A nanobody against a HEAT repeat protein from Nocardioides sp. KC13, swap by swap

A single glutamine near the end of a helix gives this site its character. Four side chains of the starting nanobody gather on it: two aromatic rings, a histidine and a glutamine, so it is both a surface to pack against and a partner for hydrogen bonds. It belongs to the target, a HEAT repeat domain-containing protein from Nocardioides sp. KC13, and the sequence used here may be only one domain of that protein.

Target sequence: MIATATELLGLLADESPESVRRIRHDTAPAEVWLEVLQRAPEHADTVALNKALPLTVLRVLAKSEDSRVRFAVVQKKRLSSDLLTQLATDPDEGIRLAVAEHRNTAQSTLRTLATDSWDRVRDAAERRLEDKSGS

Starting nanobody sequence: QVQLQESGGGLVQAGGSLRLSCVASGRSISDDLMVWFRQAPGKERKFVAAIFEGDITYAESVKGRFTISRDNAKNTVHLQMNSLKPEDTAVYYCHSWNISLNEQYWGKGTQVTVSS

Predicted starting complex, target first:
């Protein structure tokens, strides 16, 4: 567990294998993540790779200008359907594809993605709608 | 350009209450991550509370005593501080961060002093 923003900033600066492992896997309070993102926004892509990020932090990261950060967010298994609906209109087609493939994406969002400009997104959404309907 | 102005600080006895306000001008802060920080003399700024959309986060040291709220119609964020302790003595700063524009702004701060 990472307890303070100072501890997390120290791990981000150290880059040892142990520090990298802790950044990827440790839990921390939401305020620790938010403080570090405010103080050191250049680390947002590394922070986004953590496997235990609280949903409140994921919502902040989903608004990032950096598509790599948003892509890391859409890969999380525990995304809410509301956040997936937001990401379904992302300008990055790879992110929209990931939304179409995500297990938690709502059927209404999949129906929207079935009309996407990119055929890979449309095909993924159509396959998911067939699976969800249980024909 | 955003300008932030805090008010409501002052001197209060331990156990008392204060209500801080942060009024924003320049643009709407309804889409921003709004944060209260505090800085005691000789210490680093520390996170107190944040509000982003419907999500509220508190530092453990203030949980149950402080309440953050937002009034988007008045472009204002509040911090209600109850059960104040001498260790709450600090300059309290309002901070706005629009994540999608990557724009951050700080207020000038308001002093809170809690006497024992």
């Amino acid at each position: 567990m990472i307890a303070t923003a100072t501890e997390l900033l120290g791990l981000l600066a150290d880059e040892s294998p142990e520090s990298v492992r802790r950044i990827r896997h440790d839990t921390a309070p939401a305020e620790v993540w938010l403080e570090v993102l405010q103080r050191a926004p250049e680390h947002a892509d590394t922070v986004a790779l953590n496997k235990a990020l609280p949903l409140t932090v994921l919502r902040v990261l989903a608004k990032s200008e950096d598509s790599r950060v948003r892509f890391a967010v859409v890969q999380k298994k525990r995304l809410s359907s509301d956040l997936l609906t937001q990401l379904a209109t992302d300008p990055d087609e790879g992110i929209r594809l990931a939304v179409a493939e995500h297990r938690n994406t709502a059927q209404s969002t999949l129906r929207t993605l079935a009309t996407d400009s990119w055929d890979r997104v449309r095909d993924a959404a159509e396959r998911r709608l067939e699976d969800k309907s249980g024909s | 350009q955003v300008q932030l102005q805090e008010s409501g600080g002052g001197l209060v006895q331990a156990g008392g209450s204060l209500r801080l306000s942060c009024v924003a001008s320049g643009r709407s802060i309804s889409d921003d991550l709004m944060v209260w920080f505090r800085q005691a003399p000789g210490k680093e700024r520390k996170f107190v509370a944040a509000i982003f959309e419907g999500d509220i986060t508190y530092a453990e040291s203030v949980k149950g005593r402080f309440t953050i709220s937002r009034d988007n119609a008045k472009n204002t964020v509040h911090l209600q501080m109850n059960s104040l302790k001498p260790e709450d003595t600090a300059v309290y700063y309002c901070h706005s961060w629009n994540i999608s524009l990557n724009e951050q702004y700080w207020g000038k701060g308001t002093q809170v002093t809690v006497s024992s």

Residues are numbered straight along each chain, not by an antibody scheme. The glutamine is the target's Q38, and the binder residues around it are F37, H95, W97 and Q104. Next to it the target offers a greasy strip, with L34 and L37 on one helix and V60 on another. Charge surrounds that strip: E31 and E35 on one side, R59 and K63 on the other, and E65 in a loop. In the binder's second CDR, F52 lies on R59, V60 and K63, D55 forms a salt bridge with R59, and T57 sits against A30, E31 and L34. In the third CDR, I99 covers V60 and K63.

Structures and binding verdicts alike are computed, by a model that scores predicted interfaces, and nothing here has been measured. Whether any of these designs really binds is unknown. Each swap is made on the template, the best design so far, and is kept only if the new design is expected to be a stronger binder.

1. The first swap is S100V, in the third CDR. In the template, S100 pairs with the target's K63 through a hydrogen bond between the two backbones, so the serine side chain is not what makes the contact. The design is expected to be a much weaker binder, and the template stays as it was. The model finds no placement it trusts, so there are no new contacts to read. Valine is bulkier than serine and cannot hydrogen-bond through its side chain, and either change may disturb this stretch of loop.

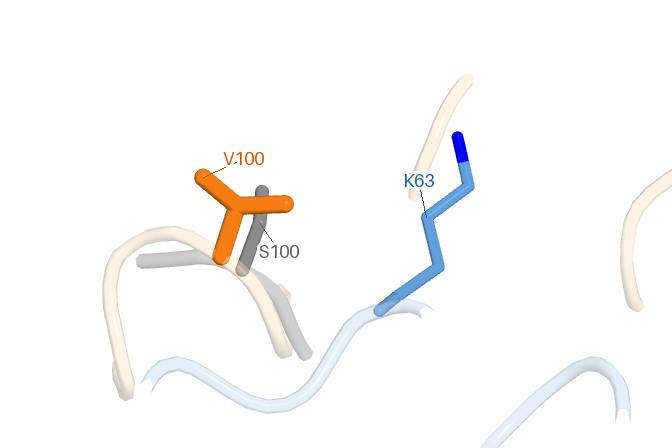
S100V in close-up, with the old side chain in gray, the new one in orange and the target's K63 in blue. Only one of the repeated predictions is pictured each time, with dashes for its possible hydrogen bonds; the text goes by what most predictions agree on, which may be fewer bonds.

2. F52W enlarges an aromatic side chain in the second CDR. F52 lies across the target's R59, V60 and K63, touching both the greasy valine and its two basic neighbors. With tryptophan there, the design is expected to be a far weaker binder than the template, which is retained. The predicted complex loses its definition, and W52 cannot be assigned any contacts. The likeliest reason is size, since tryptophan keeps the aromatic character but needs more room.

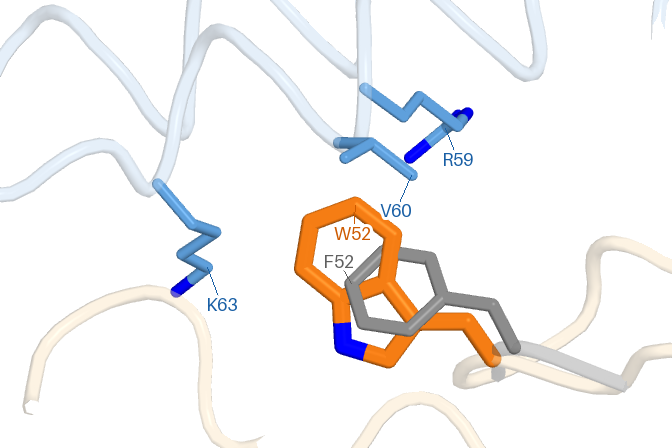
F52W in close-up, with the target's R59, V60 and K63.

3. F52D puts an acid at the same position. On charge alone the idea looks reasonable, because R59 and K63 are both basic and F52 touches both. Even so, this design too is expected to be a much weaker binder, and F52 remains in the template. Again the model cannot settle on how the two proteins meet. Aspartate is small and charged, so it probably cannot replace the greasy surface that phenylalanine lays on V60.

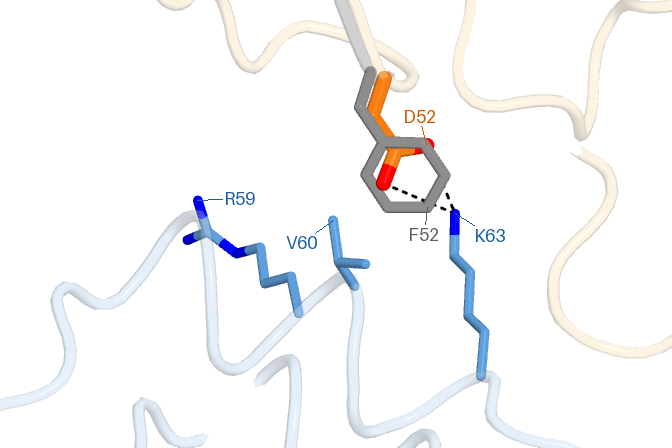
F52D in close-up, with the target's R59, V60 and K63.

4. A50I adds bulk at the start of the second CDR, where A50 only grazes the target's L34. The design is expected to be a weaker binder, by a plain margin, and the template is unchanged. On paper the contacts improve: I50 packs against E31 and L34, D55 gains a hydrogen bond to T56, and W97 reaches V60. These gains do not explain the result. One possibility is that the larger side chain crowds a spot suited to a small one.

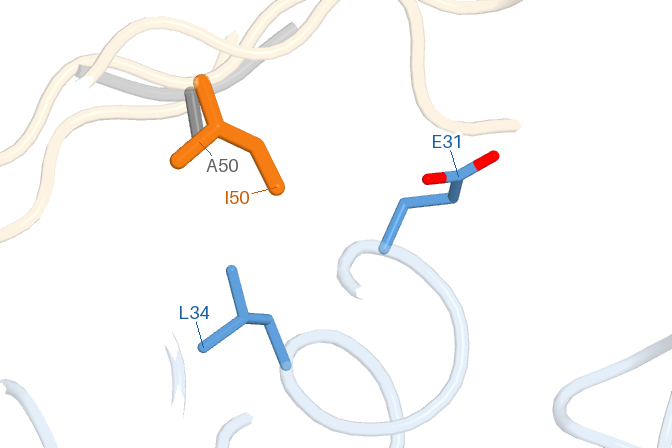
A50I in close-up, with the target's E31 and L34.

5. N102L replaces a polar side chain with a greasy one in the third CDR. N102 hydrogen-bonds to the target's E65, an acid in a loop at the edge of the site. The prediction is a much weaker binder, so N102 stays. No reliable arrangement of the complex emerges. Leucine cannot hydrogen-bond through its side chain, which probably makes it a poor neighbor for a charged glutamate.

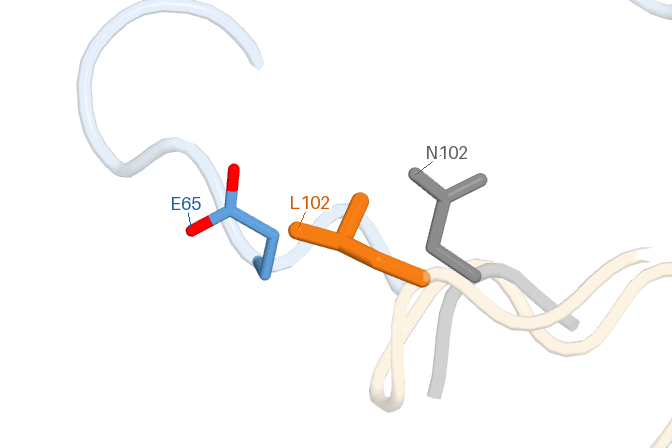
N102L in close-up, with the target's E65.

6. D55E lengthens an acidic side chain by one carbon and keeps its charge. In the template, D55 packs on the target's T56 and forms a salt bridge with R59. The longer acid is expected to make the design a weaker binder, though not drastically so, and the template keeps aspartate. E55 still forms the salt bridge and now packs on R59 as well, while F47 picks up L34, but the packing on T56 is gone. Since the charge is the same, the extra length is the likely problem.

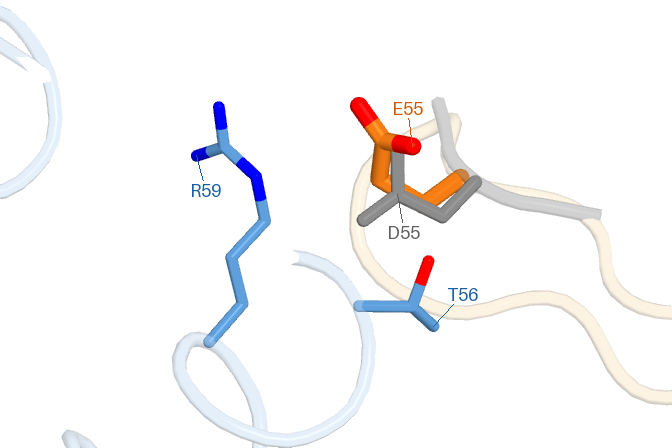
D55E in close-up, with the target's T56 and R59.

7. T57R brings a long, positively charged side chain into the second CDR. T57 is a compact residue that packs on the target's A30, E31 and L34. Despite the nearby glutamate, which might have welcomed a positive charge, the design is expected to be a far weaker binder, and the template stands. The model offers no dependable pose for R57. Arginine is much larger than threonine, and probably too large for a place beside A30 and L34.

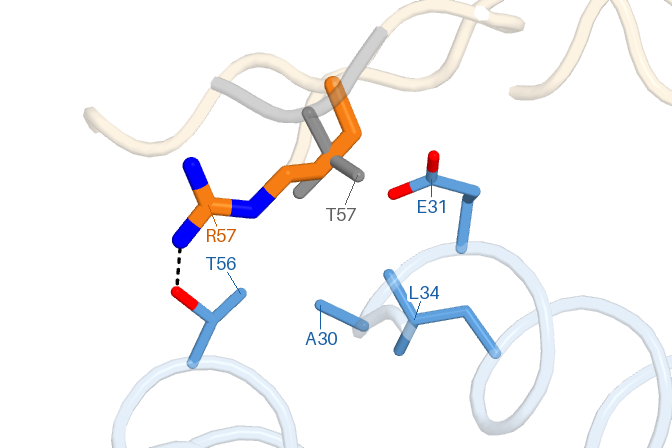
T57R in close-up, with the target's A30, E31, L34 and T56.

8. Q104H exchanges one polar side chain for another at the central glutamine. The side chain of Q104 makes two hydrogen bonds to the target's Q38, one to its backbone and one to its side chain. The design with histidine is expected to be a weaker binder, and it is not carried forward. H104 does little more than brush Q38 and P41, and W97 no longer packs on Q38. Some contacts appear elsewhere: H95 hydrogen-bonds to Q38, and the binder's E44 reaches T6 and forms a salt bridge with the target's R39. They evidently do not make up for the loss, perhaps because histidine's shorter, more rigid side chain cannot replace both of glutamine's bonds.

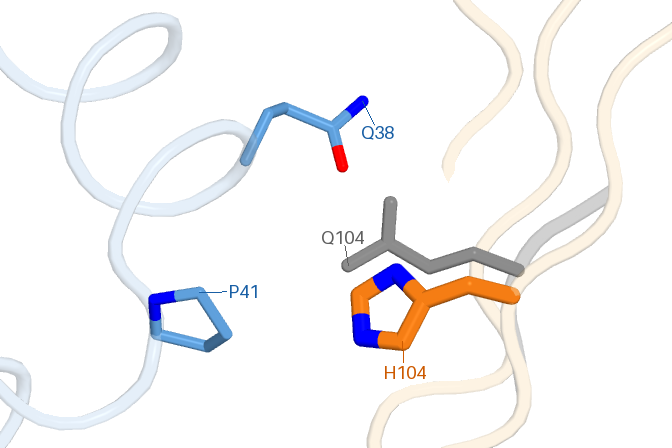
Q104H in close-up, with the target's Q38 and P41.

9. L33G strips the side chain from a residue in the first CDR. L33 makes only light contact with the target's L34. Yet the design is expected to be a much weaker binder, and leucine stays in the template. The predicted complex is no longer well defined. So light a contact hardly accounts for so large a drop. Glycine removes greasy bulk and makes the backbone more flexible, so the harm may lie within the binder itself.

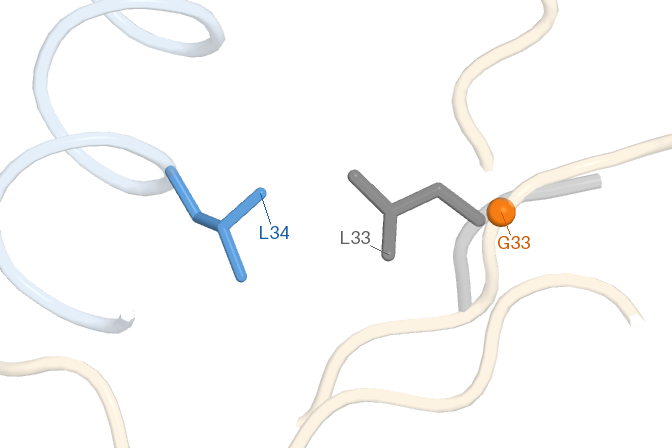
L33G in close-up, with the target's L34.

10. L33M tries a different greasy side chain at the same place, where leucine grazes L34. This design is expected to bind about as well as the template, neither stronger nor weaker, so the template keeps L33. M33 lightly touches L34 and V60, H95 gains a hydrogen bond to Q38, and W97 reaches V60. Methionine resembles leucine in size and greasiness, which probably explains why little changes.

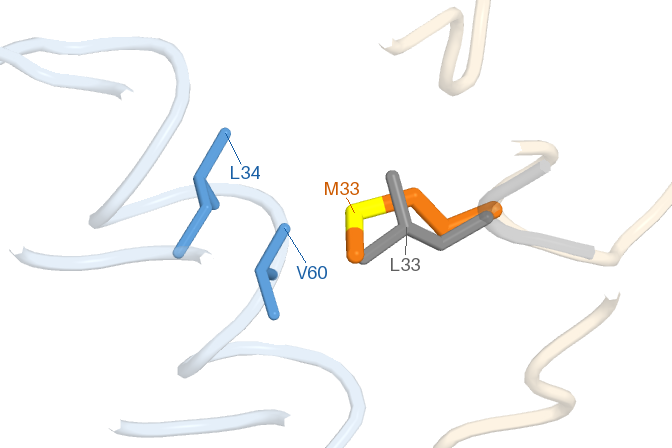
L33M in close-up, with the target's L34 and V60.

11. S100Y returns to the serine whose backbone pairs with that of the target's K63, this time with a large aromatic side chain that carries a hydroxyl. The design is expected to be a much weaker binder, and S100 is kept. As with valine, the model gives no trustworthy placement. Tyrosine does have a hydroxyl, so lack of polarity alone cannot be the trouble. Valine and tyrosine are both bulkier than serine, and size is the simplest reading that covers both.

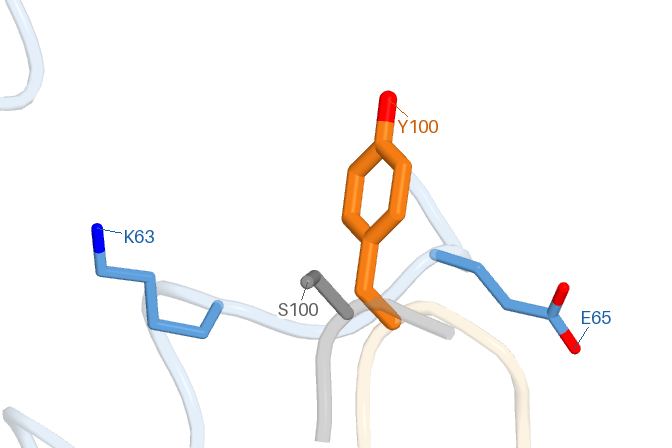
S100Y in close-up, with the target's K63 and E65.

12. I56L is a subtle change in the second CDR, between D55 and T57. The two side chains have the same atoms, branched differently, and I56 has no steady contact with the target. The design is expected to be a stronger binder, so L56 is carried forward into the template. Leucine makes no steady contact either, so the interface does not explain the gain. An effect on how the loop holds its neighbors is possible, but nothing here shows it.

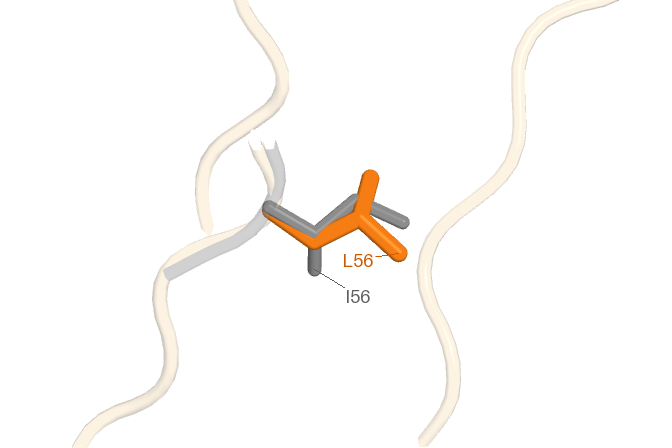
I56L in close-up, where no target residue is close enough to be drawn.

13. I99F, made on the template with L56, puts an aromatic ring in the third CDR where I99 packs on the target's V60 and K63. The design is expected to be a far weaker binder, and isoleucine stays. The contact list alone would suggest otherwise: F99 keeps V60 and K63, adds S64, and gains a hydrogen bond between its backbone and that of E65. The contacts therefore do not explain the drop, though the ring's greater size may be hard to accommodate.

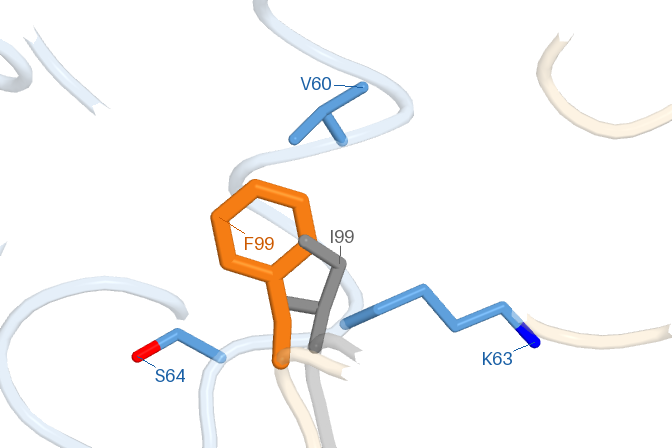
I99F in close-up, with the target's V60, K63 and S64.

14. T57A trims the threonine that packs on the target's A30, E31 and L34, removing its hydroxyl and a methyl group. The design is expected to be a much weaker binder, so T57 remains. No convincing pose comes out of the prediction. Alanine is probably too small to fill the space, just as arginine was probably too large, which leaves threonine as the only size tried here that suits the spot.

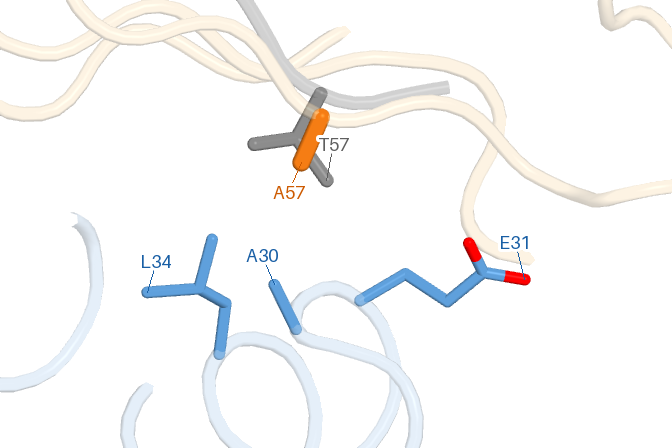
T57A in close-up, with the target's A30, E31 and L34.

15. I99V goes the other way from phenylalanine, taking one carbon off the isoleucine that covers V60 and K63. It is expected to be a stronger binder than the template, and V99 joins L56 in it. The new side chain packs on K63 and S64 and no longer on V60. Valine is still greasy and branched but slightly smaller, and the likely reading is that this spot prefers a compact side chain.

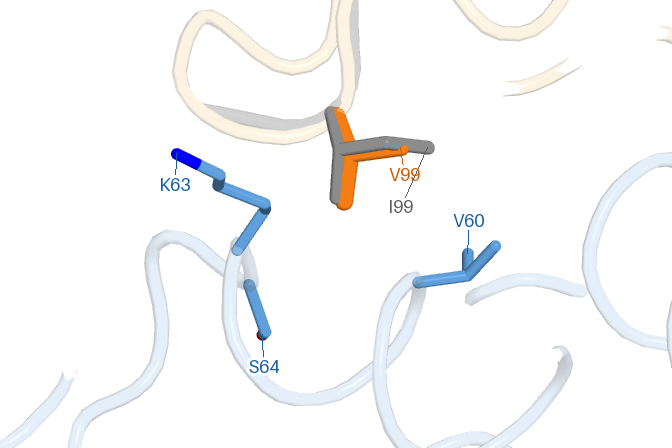
I99V in close-up, with the target's V60, K63 and S64.

16. N102R sets a positive charge opposite the target's E65. In the current template, which carries L56 and V99, N102 packs on that glutamate. The design is expected to be a weaker binder, and asparagine is kept. R102 does what its charge suggests, packing on E65 and forming a salt bridge with it. That the design still falls short is not explained by the contacts. Arginine's length and flexibility may cost more than the new bond returns.

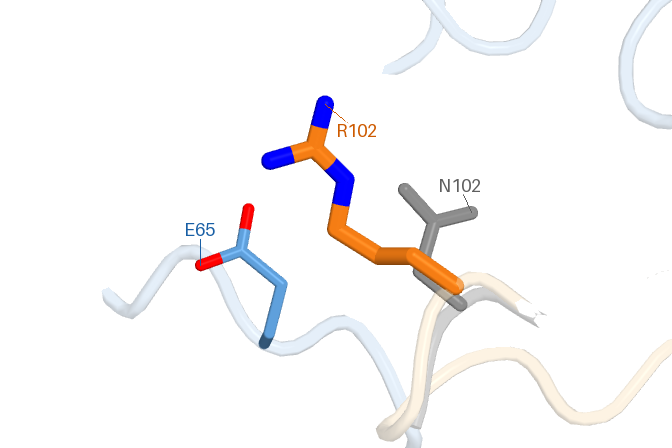
N102R in close-up, with the target's E65.

17. W97E replaces a large aromatic side chain in the third CDR with an acid. W97 packs on the target's L37 and Q38, at the heart of the site. The design is expected to be a much weaker binder, and the template keeps its tryptophan. The model cannot say with any confidence where the binder sits. A charged side chain is a poor match for L37, and glutamate has no ring to lay on Q38.

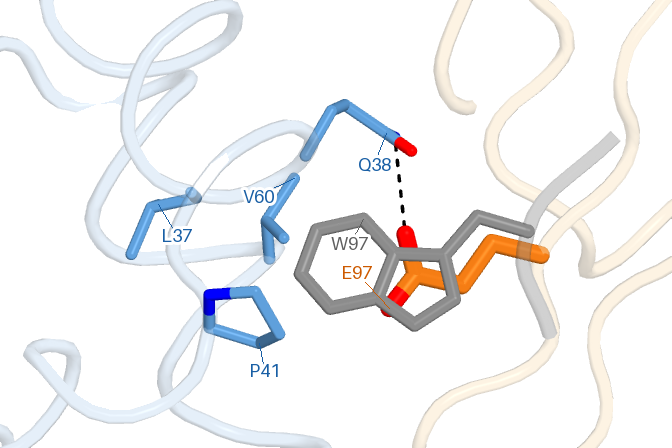
W97E in close-up, with the target's L37, Q38, P41 and V60.

18. W97F keeps an aromatic ring at that position but makes it smaller. The starting contacts are the same, with tryptophan on L37 and Q38. This design is expected to be a stronger binder, and F97 enters the template beside L56 and V99. F97 packs on the same two residues, although Q104 gives up its hydrogen bond to the side chain of Q38. Phenylalanine probably keeps the useful greasy, aromatic contact while asking for less room.

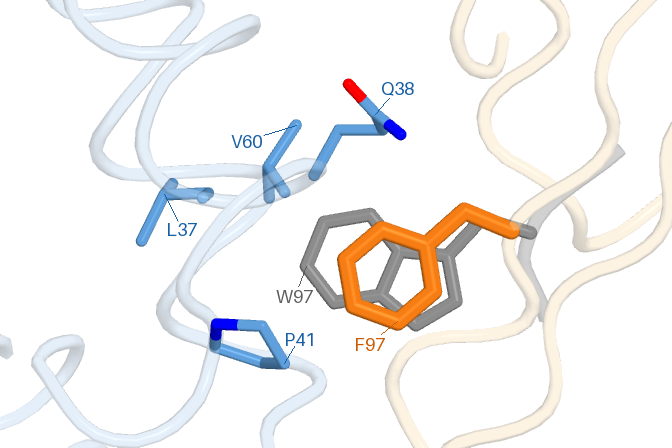
W97F in close-up, with the target's L37, Q38, P41 and V60.

The last template is the best design overall. It differs from the start by I56L, I99V and W97F, and is expected to be a far stronger binder than the starting nanobody.

Final nanobody sequence: QVQLQESGGGLVQAGGSLRLSCVASGRSISDDLMVWFRQAPGKERKFVAAIFEGDLTYAESVKGRFTISRDNAKNTVHLQMNSLKPEDTAVYYCHSFNVSLNEQYWGKGTQVTVSS

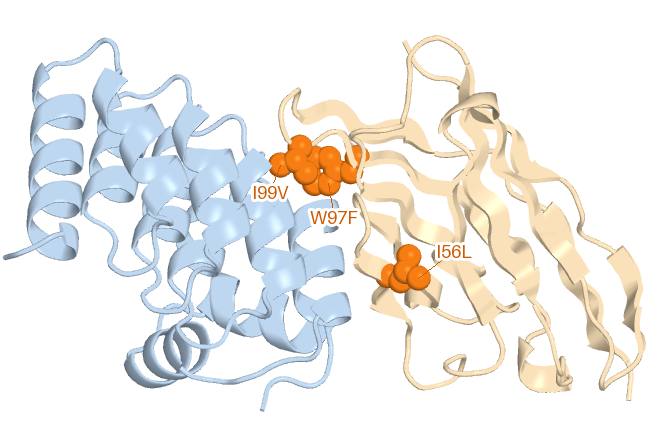
The whole final complex, with the target in pale blue, the binder in pale orange and the side chains that differ from the start as orange spheres.

What this target wants, as far as the predictions go, is a well-fitted greasy center with a few exact polar contacts around it. At position 97 they favor an aromatic side chain on L37 and Q38, with phenylalanine ahead of tryptophan and an acid to be avoided. At 52 they favor phenylalanine over R59 and V60; neither a larger ring nor an acid replaces it. Position 99 calls for a compact, branched, greasy residue near K63 and S64, with valine ahead of isoleucine and phenylalanine far behind.

The polar positions are just as particular. Aspartate at 55 is favored over glutamate, although both form the salt bridge with R59. Glutamine at 104 is favored over histidine for its hydrogen bonding to Q38, and in the final design the bond to the Q38 backbone remains. Threonine at 57 suits the surface of A30, E31 and L34 better than alanine or arginine. Serine at 100 is best left alone, since both bulkier replacements fail in the predictions while its backbone pairs with K63. Asparagine at 102 is favored over leucine and arginine, even though arginine forms a salt bridge with E65.

Near L34, position 33 accepts leucine or methionine but not glycine, and position 50 does better with alanine than with isoleucine. Leucine at 56 is favored for reasons the contacts do not reveal. F37, F47 and H95 also touch the target in the final design, but they were never varied, so their importance is untested. The broader caution is that added contacts are a poor guide by themselves: I50, F99 and R102 all gain some, and all three designs are predicted to bind less well. The predictions favor side chains that fit the space over those that merely reach further.